# Nanobody substitutions against Protein enhancer of rudimentary

Target, Protein enhancer of rudimentary: MSHTILLVQPGARPETRTYCDYESVNECMEGVCKIYEEHLKRRNPNTPTITYDISQLFDFIDTLIDISCLVYQKSTNTYAPYNKDWIKEKIYVLLRQAAFSPNA

Starting nanobody (VHH), numbered sequentially along the chain: QVQLVETGGGLVQPGGSLRLSCTASGFTFSDHAMRWVRQAPGKGLEWLSGIANRVSLATYADSVKGRFTISRDNAKNTLYLQMNSLQPDDTAVYFCAADTSYDGGGLESINELDYWGQGTQVTVSS

In silico complex, binder last:
């Protein structure tokens, strides 16, 4: 498991920057999905369950001014940076692996 | 002891709608990605849709995209399939399946080692 820091700038103003940390890459990718789910809930407060597909999620990610993550590398004791395209690819891979379980 | 039970099948006219339910017991429902799969008469299994376990991300086969909607309620241990604009070629037995693979199953596959329901018949006919 690799400690992972998600960095997000949703809008053009610098004060919109935020970060979240996670115990693993898989939990971080789940966190990206949860950010979109909160966006959907705010826009659809009267809909108790909302599902979405991968293309909707990726379109939302593309609306963000910036998104990246830092993944802890135990072998070097450093954090490696990864960009939006890597995040999209990682979510796509996890979707096909049903790996949103941290105990797998 | 593991059980998945599909309900909500039946006879419907072309253009009609049905909502299928799949109630789970004997395992931790929220730990599993879920799938809908169908088998038309004389045909093999066709994957239709999958939904992730910890987030609301769903995928669909091209044949049903835009007409079918998968959802789940983890508090009720229940999976749903809303089927709209049904046509005669949607006639099949519909199964729910719970993914048991940790390294290759995902949302878009059929795995005989999954937990499977007994199926519910959907017939679309005038």
């Amino acid at each position: 498991m690799s400690h992972t820091i998600l960095l997000v700038q949703p809008g053009a103003r610098p004060e919109t920057r935020t970060y979240c940390d996670y115990e693993s890459v898989n939990e971080c990718m789940e966190g990206v999905c949860k950010i979109y789910e909160e966006h959907l809930k705010r826009r659809n407060p009267n809909t108790p369950t909302i599902t979405y597909d991968i293309s909707q999620l990726f379109d939302f990610i593309d609306t963000l001014i910036d998104i990246s993550c830092l993944v802890y590398q135990k072998s070097t004791n450093t954090y490696a940076p990864y960009n939006k395209d890597w995040i999209k690819e990682k979510i796509y891979v996890l979707l096909r692996q049903a790996a949103f379980s941290p105990n797998a | 002891q593991v059980q998945l039970v599909e309900t909500g099948g039946g006879l419907v006219q072309p253009g009609g709608s049905l909502r299928l339910s799949c109630t789970a017991s004997g395992f931790t429902f929220s730990d599993h990605a879920m799938r809908w799969v169908r088998q038309a008469p004389g045909k093999g299994l066709e994957w239709l849709s999958g939904i992730a376990n910890r987030v609301s991300l769903a995928t669909y086969a091209d044949s049903v995209k835009g007409r079918f909607t998968i959802s789940r309620d983890n508090a009720k241990n229940t999976l749903y399939l809303q089927m709209n604009s049904l046509q005669p070629d949607d006639t099949a037995v519909y199964f729910c399946a719970a993914d048991t693979s940790y390294d290759g199953g995902g949302l878009e596959s059929i795995n005989e080692l999954d937990y499977w329901g007994q199926g519910t018949q959907v017939t679309v006919s005038s």

Every structure and binding outcome here comes from computation, and none from experiment.

Step 1. With p.Asn53Ile in place, the binder is predicted to fall far short of the current lead, which is the starting design. Asn53, in CDR2, only grazes target Phe100 and Ser101, yet the isoleucine variant has no reliable pose. Such light contacts do not explain the loss.

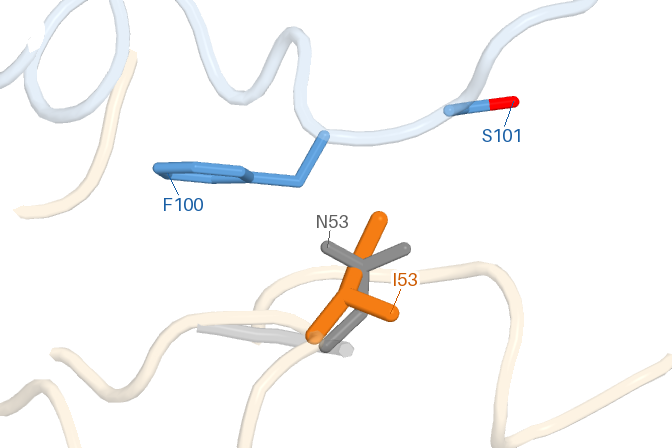
p.Asn53Ile overlaid on the earlier pose, with the old side chain gray, the new one orange, and target Phe100 and Ser101 blue. Only one of the repeated predictions is pictured each time, with dashes for its possible hydrogen bonds; the text counts only contacts that most of the models share.

Step 2. Judged against the current lead, p.Ser101Met confers greatly diminished predicted binding. The binder's Ser101, in CDR3, has no lasting contact with the target, and the methionine variant cannot be placed with confidence, so the cause is unclear.

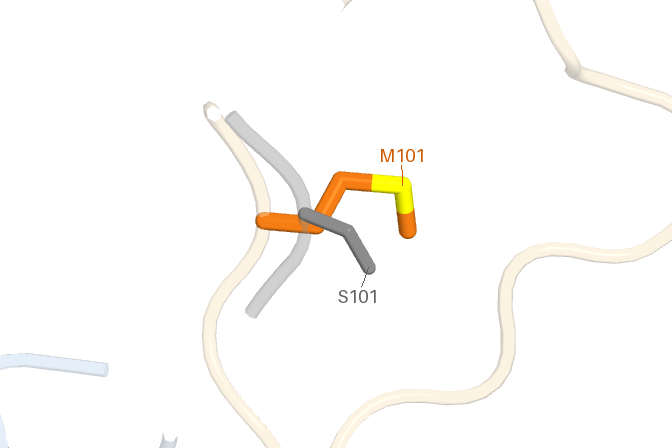
p.Ser101Met overlaid on the earlier pose, with no target residue close enough to draw.

Step 3. Introducing p.Asn53Phe sharply lowers the binder's predicted affinity. An aromatic ring replaces the small amide beside target Phe100 and Ser101, and no dependable pose emerges. Together with the isoleucine result, this suggests that hydrophobic side chains suit the position poorly.

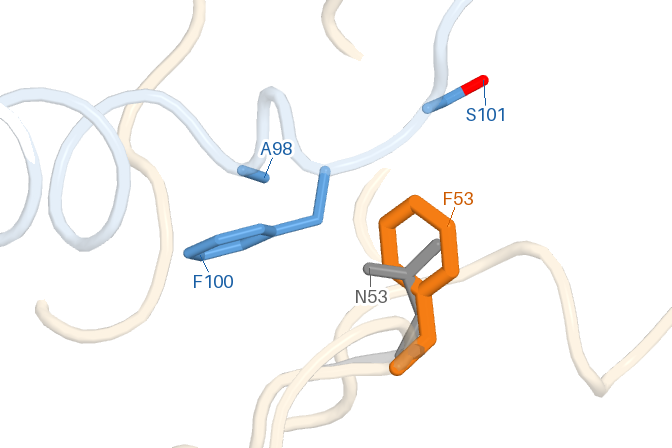
p.Asn53Phe overlaid on the earlier pose, with target Ala98, Phe100 and Ser101.

Step 4. p.Ser56Arg greatly destabilizes the modelled complex. In CDR2, Ser56 lies against target Thr51 and Tyr52 and hydrogen-bonds to the backbone of target Ile50, while its own backbone bonds to target Glu37 and Tyr52. The variant has no reliable pose, probably because arginine is too long for so close a fit.

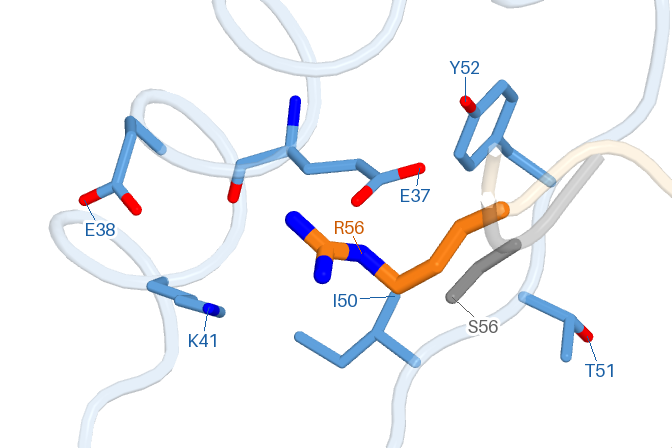
p.Ser56Arg overlaid on the earlier pose, with target Glu37, Glu38, Lys41, Ile50, Thr51 and Tyr52.

Step 5. With p.Ser56Ala in place, the binder is predicted to outperform the current lead, and the substitution is carried forward. Alanine keeps the backbone bonds to target Glu37 and Tyr52 and trades the hydrogen bond to target Ile50 for packing against that residue. Binder framework residues Ser71 and Asp73 now reach target Thr51 and Thr49, respectively. The smaller side chain may let the surfaces settle closer.

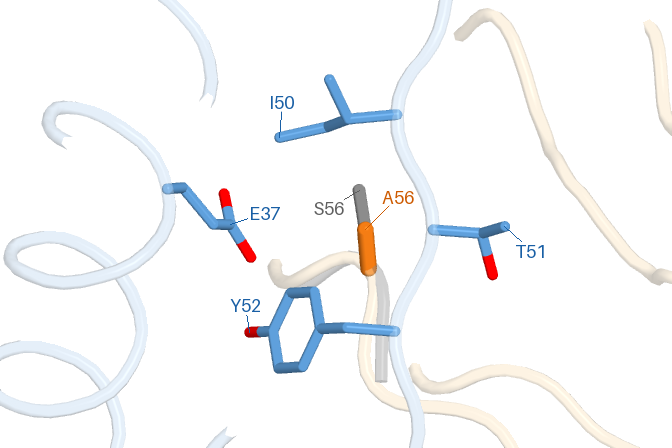
p.Ser56Ala with target Glu37, Ile50, Thr51 and Tyr52.

Step 6. Judged against the current lead, now carrying Ala56, p.Asn53Tyr confers diminished predicted binding. In this lead, Asn53 hydrogen-bonds to the backbone of target Phe100. Tyrosine instead rests against target Ala99, which apparently does not repay the lost bond.

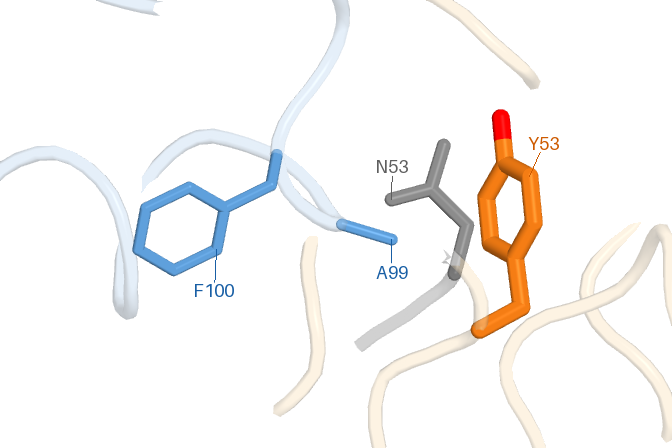
p.Asn53Tyr with target Ala99 and Phe100.

Step 7. Introducing p.Leu57Tyr sharply lowers predicted affinity. The binder's Leu57, in CDR2, nestles among target Tyr52, Asp53, Ile54, Leu95 and Phe100. Tyrosine keeps all but Phe100, but the binder shifts. Despite some new packing elsewhere, its Thr59 leaves target Leu95 and its Ile70 loses a backbone hydrogen bond to target Thr51. This largely hydrophobic patch seems unable to seat a large, polar-tipped ring without displacing the binder.

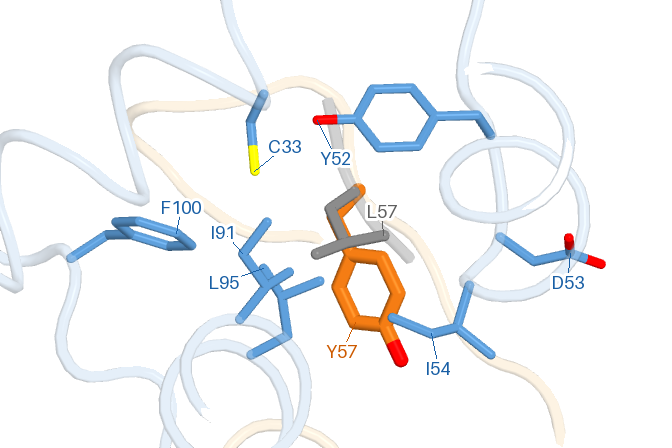
p.Leu57Tyr with target Tyr52, Asp53, Ile54, Leu95 and Phe100.

Step 8. p.Leu57Met destabilizes the modelled complex. Methionine occupies the same patch, reaching the target's own Leu57 but giving up target Phe100, with which binder Asn53 and Val55 also lose contact. Hydrophobicity alone seems insufficient, and leucine's compact, branched shape may matter.

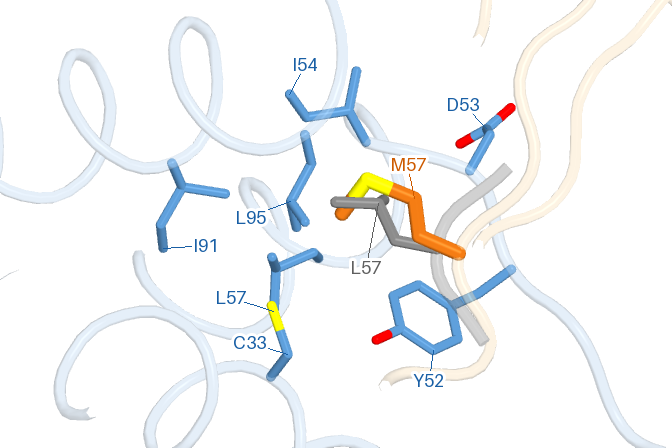
p.Leu57Met with target Tyr52, Asp53, Ile54, Leu57 and Leu95.

Step 9. With p.Glu108Thr in place, the binder is predicted to underperform the current lead. Glu108, in CDR3, forms a salt bridge with target Arg96, whereas the short, neutral threonine finds no steady partner. The pose shifts, and binder Asn53, Val55 and Leu57 lose target Phe100. The charge pair may help hold this lead's orientation.

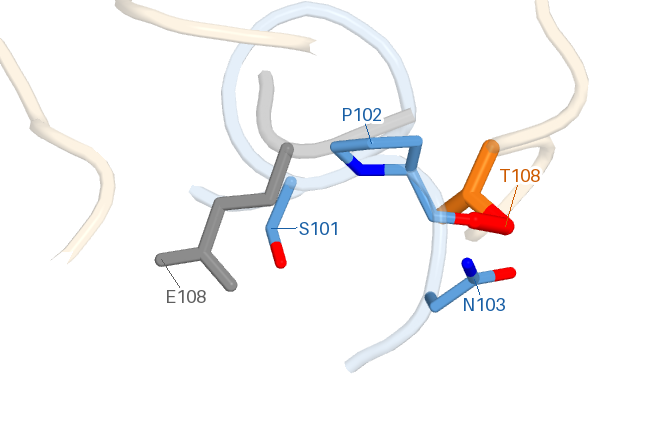
p.Glu108Thr, with the old binder overlaid on the new pose, beside target Ser101, Pro102 and Asn103.

Step 10. Judged against the current lead, p.Arg54Gly confers greatly diminished predicted binding. Glycine keeps this CDR2 position's backbone hydrogen bond to target Lys34 but cannot replace arginine's packing against target Glu30. The binder moves, losing contacts from its Asn53, Ala56 and Thr59. The missing side chain is a likely cause, perhaps compounded by a looser loop.

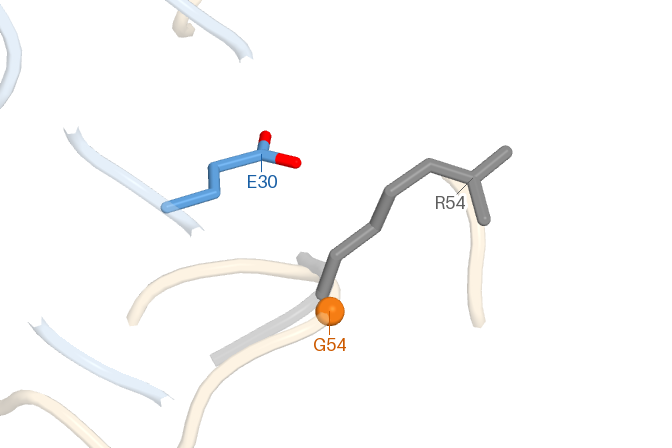
p.Arg54Gly with target Glu30.

Step 11. Introducing p.Asn53Phe, this time alongside Ala56, lowers predicted affinity. The ring cannot make asparagine's hydrogen bond to the backbone of target Phe100 and gains no lasting contact in return. Binder Val55 and Thr59 also come away from target Phe100 and Leu95, respectively. The small polar side chain again seems the better fit.

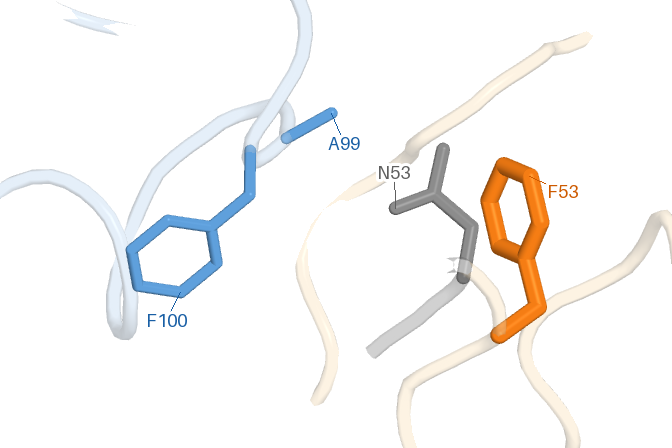
p.Asn53Phe with target Ala99 and Phe100.

Step 12. p.Tyr102Lys leaves the modelled complex about as stable as before and is not carried forward. Tyr102, in CDR3, only brushes target Ser101 and Asn103, and lysine makes no steady contact, so little appears to be lost or gained.

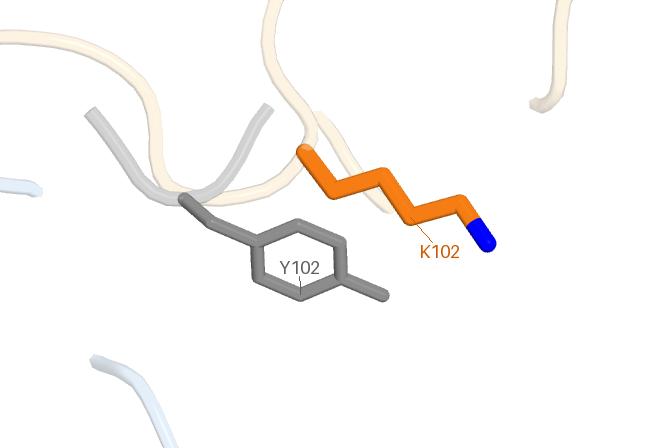
p.Tyr102Lys, with the old binder overlaid on the new pose and no target residue close enough to draw.

Step 13. With p.Gly104Gln in place, the binder is predicted to roughly match the current lead, which stays as it is. Both side-chain-free glycine and glutamine merely skim target Gln97 from this CDR3 position. Binder Asn53 loses its bond to target Phe100 at no evident cost, suggesting that this bond alone does not explain the preference for asparagine.

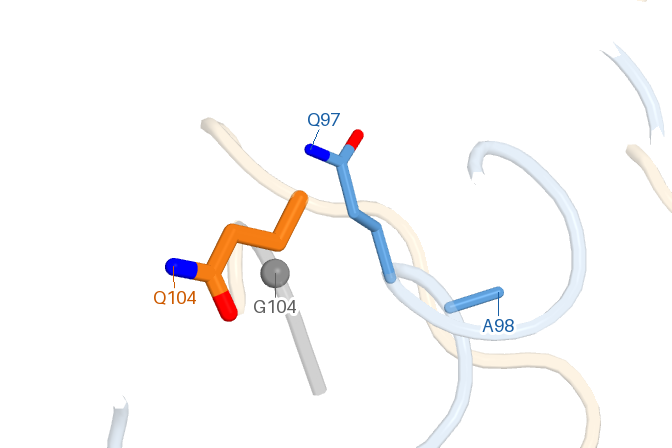
p.Gly104Gln with target Gln97 and Ala98.

Step 14. Judged against the current lead, p.Gly105Asp confers essentially no change in predicted binding and is not kept. In CDR3, glycine lightly touches target Gln97 and Ala98, while aspartate grazes target Arg96 without forming a salt bridge. Binder Gly106 gains a backbone bond to that arginine, and binder Ala33 and Leu107 meet target Ala98, but binder Ser71 leaves target Thr51. These changes may offset one another.

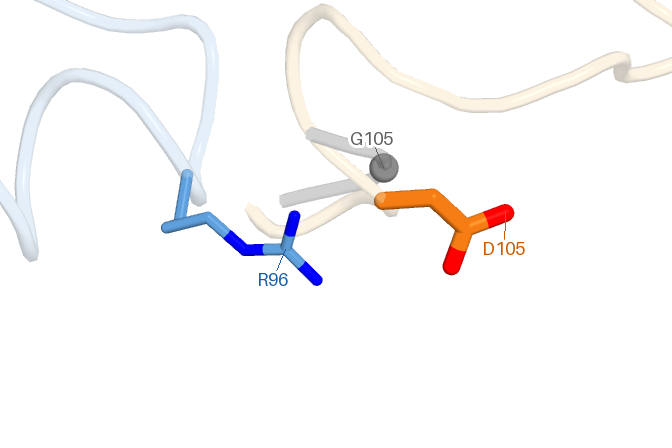
p.Gly105Asp, with the old binder overlaid on the new pose, beside target Arg96.

Step 15. Introducing p.Ala56Leu lowers predicted affinity. Leucine retains alanine's contacts and adds packing against target Glu37, Thr49 and Thr51, but binder Ser71 and Asp73 lose their hold on those threonines. Its bulk probably props the framework away, so a residue can touch more of the target while the design as a whole suffers.

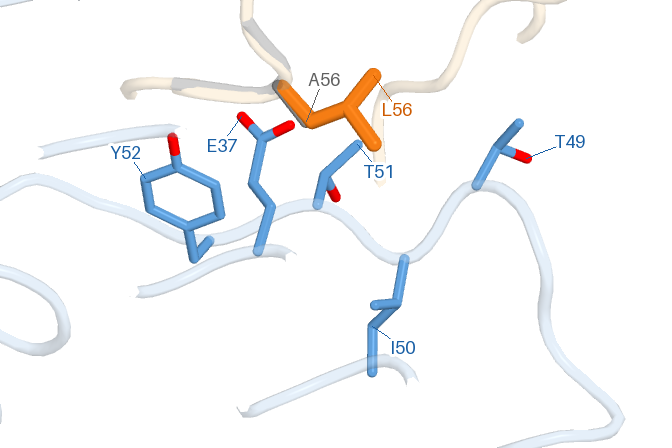
p.Ala56Leu with target Glu37, Thr49, Ile50, Thr51 and Tyr52.

Step 16. p.Ala52Leu stabilizes the modelled complex and is carried forward. At this CDR2 position, alanine contacts target Phe100, whereas leucine lies against target Ala98. Binder Asn53 and Val55 release target Phe100, and binder Arg54 loses its backbone bond to target Lys34. In exchange, CDR1 joins in: its His32 meets target Phe100, and its Asp31 hydrogen-bonds to the backbone of target Ser101 and Asn103. The larger hydrophobic side chain may steer the target's C-terminal loop toward CDR1.

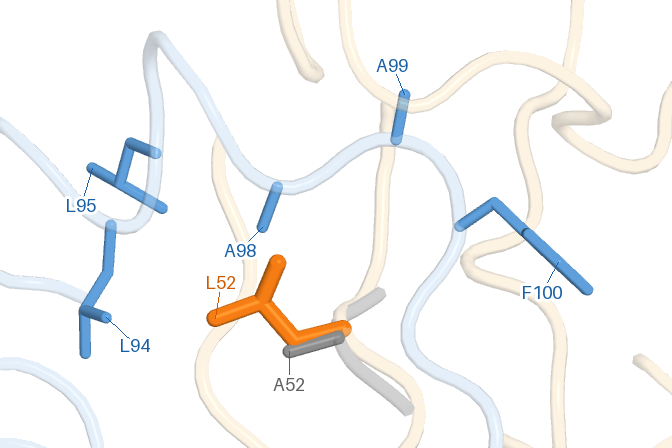
p.Ala52Leu with target Leu94, Leu95, Ala98, Ala99 and Phe100.

Step 17. With p.Arg54Ser in place, the binder is predicted to fall far below the current lead, now carrying Leu52 and Ala56. Here Arg54 forms a salt bridge with target Glu30, lies against target Ser101 and hydrogen-bonds to target Asn103. Serine offers only a hydrogen bond to Glu30. As with glycine, the loss suggests a need for arginine's reach and probably its charge.

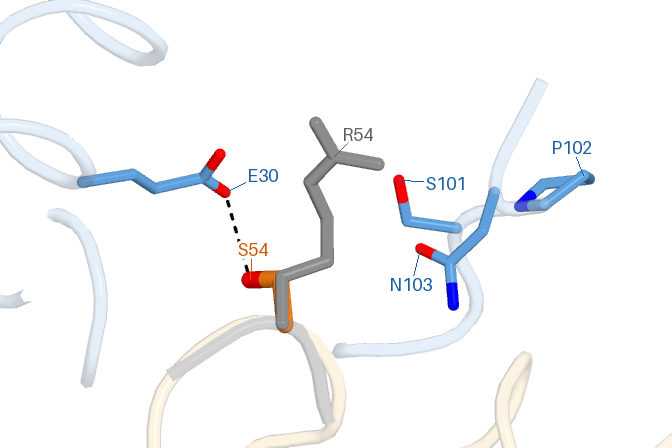
p.Arg54Ser with target Glu30, Ser101, Pro102 and Asn103.

Step 18. Judged against the current lead, p.Ala56Gln confers diminished predicted binding. Glutamine keeps the backbone bonds and exchanges packing against target Ile50 for contact with target Glu37 and a hydrogen bond to target Thr51. Binder Ser71 and Asp73 disengage, as they do with leucine, which points to size more than polarity as the problem.

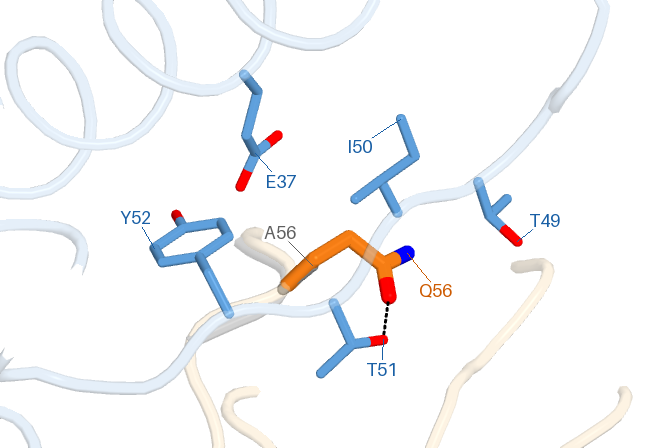
p.Ala56Gln with target Glu37, Thr49, Ile50, Thr51 and Tyr52.

The best design combines p.Ser56Ala and p.Ala52Leu. Its interface is modelled with confidence, and it is predicted to bind far better than the starting nanobody.

Final sequence: QVQLVETGGGLVQPGGSLRLSCTASGFTFSDHAMRWVRQAPGKGLEWLSGILNRVALATYADSVKGRFTISRDNAKNTLYLQMNSLQPDDTAVYFCAADTSYDGGGLESINELDYWGQGTQVTVSS

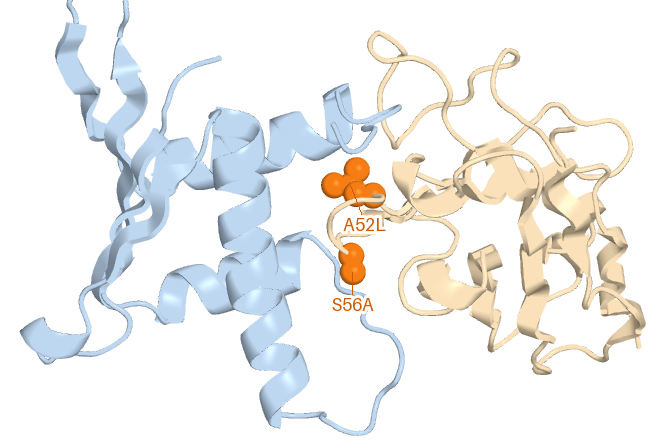
The whole final complex, with the target pale blue, the binder pale orange, and the side chains from p.Ala52Leu and p.Ser56Ala as orange spheres.

The predictions favor an interface built around the binder's CDR2. They prefer leucine at position 52 against target Ala98, a small polar asparagine at 53 beside the target's C-terminal loop, and a long, positive arginine at 54 facing target Glu30. Position 56 does best with alanine, which appears to let the framework reach target Thr49 and Thr51, and position 57 with leucine among target Tyr52, Ile54 and Leu95.

Around this core, binder Val55 rests on the target helix bearing Glu30, Cys33 and Lys34, and CDR1 holds the target's C-terminal loop. Backbone hydrogen bonds tie binder Ala56 and Ala58 to target Tyr52, and binder Leu107 to target Leu95. Glutamate is favored over threonine at binder position 108, although its salt bridge is absent from the final model.

In the binder, the predictions argue against hydrophobic or aromatic replacements at 53, short residues at 54, bulk at 56, tyrosine or methionine at 57, and methionine at 101. The substitutions tried at its positions 102, 104 and 105 offer no predicted gain.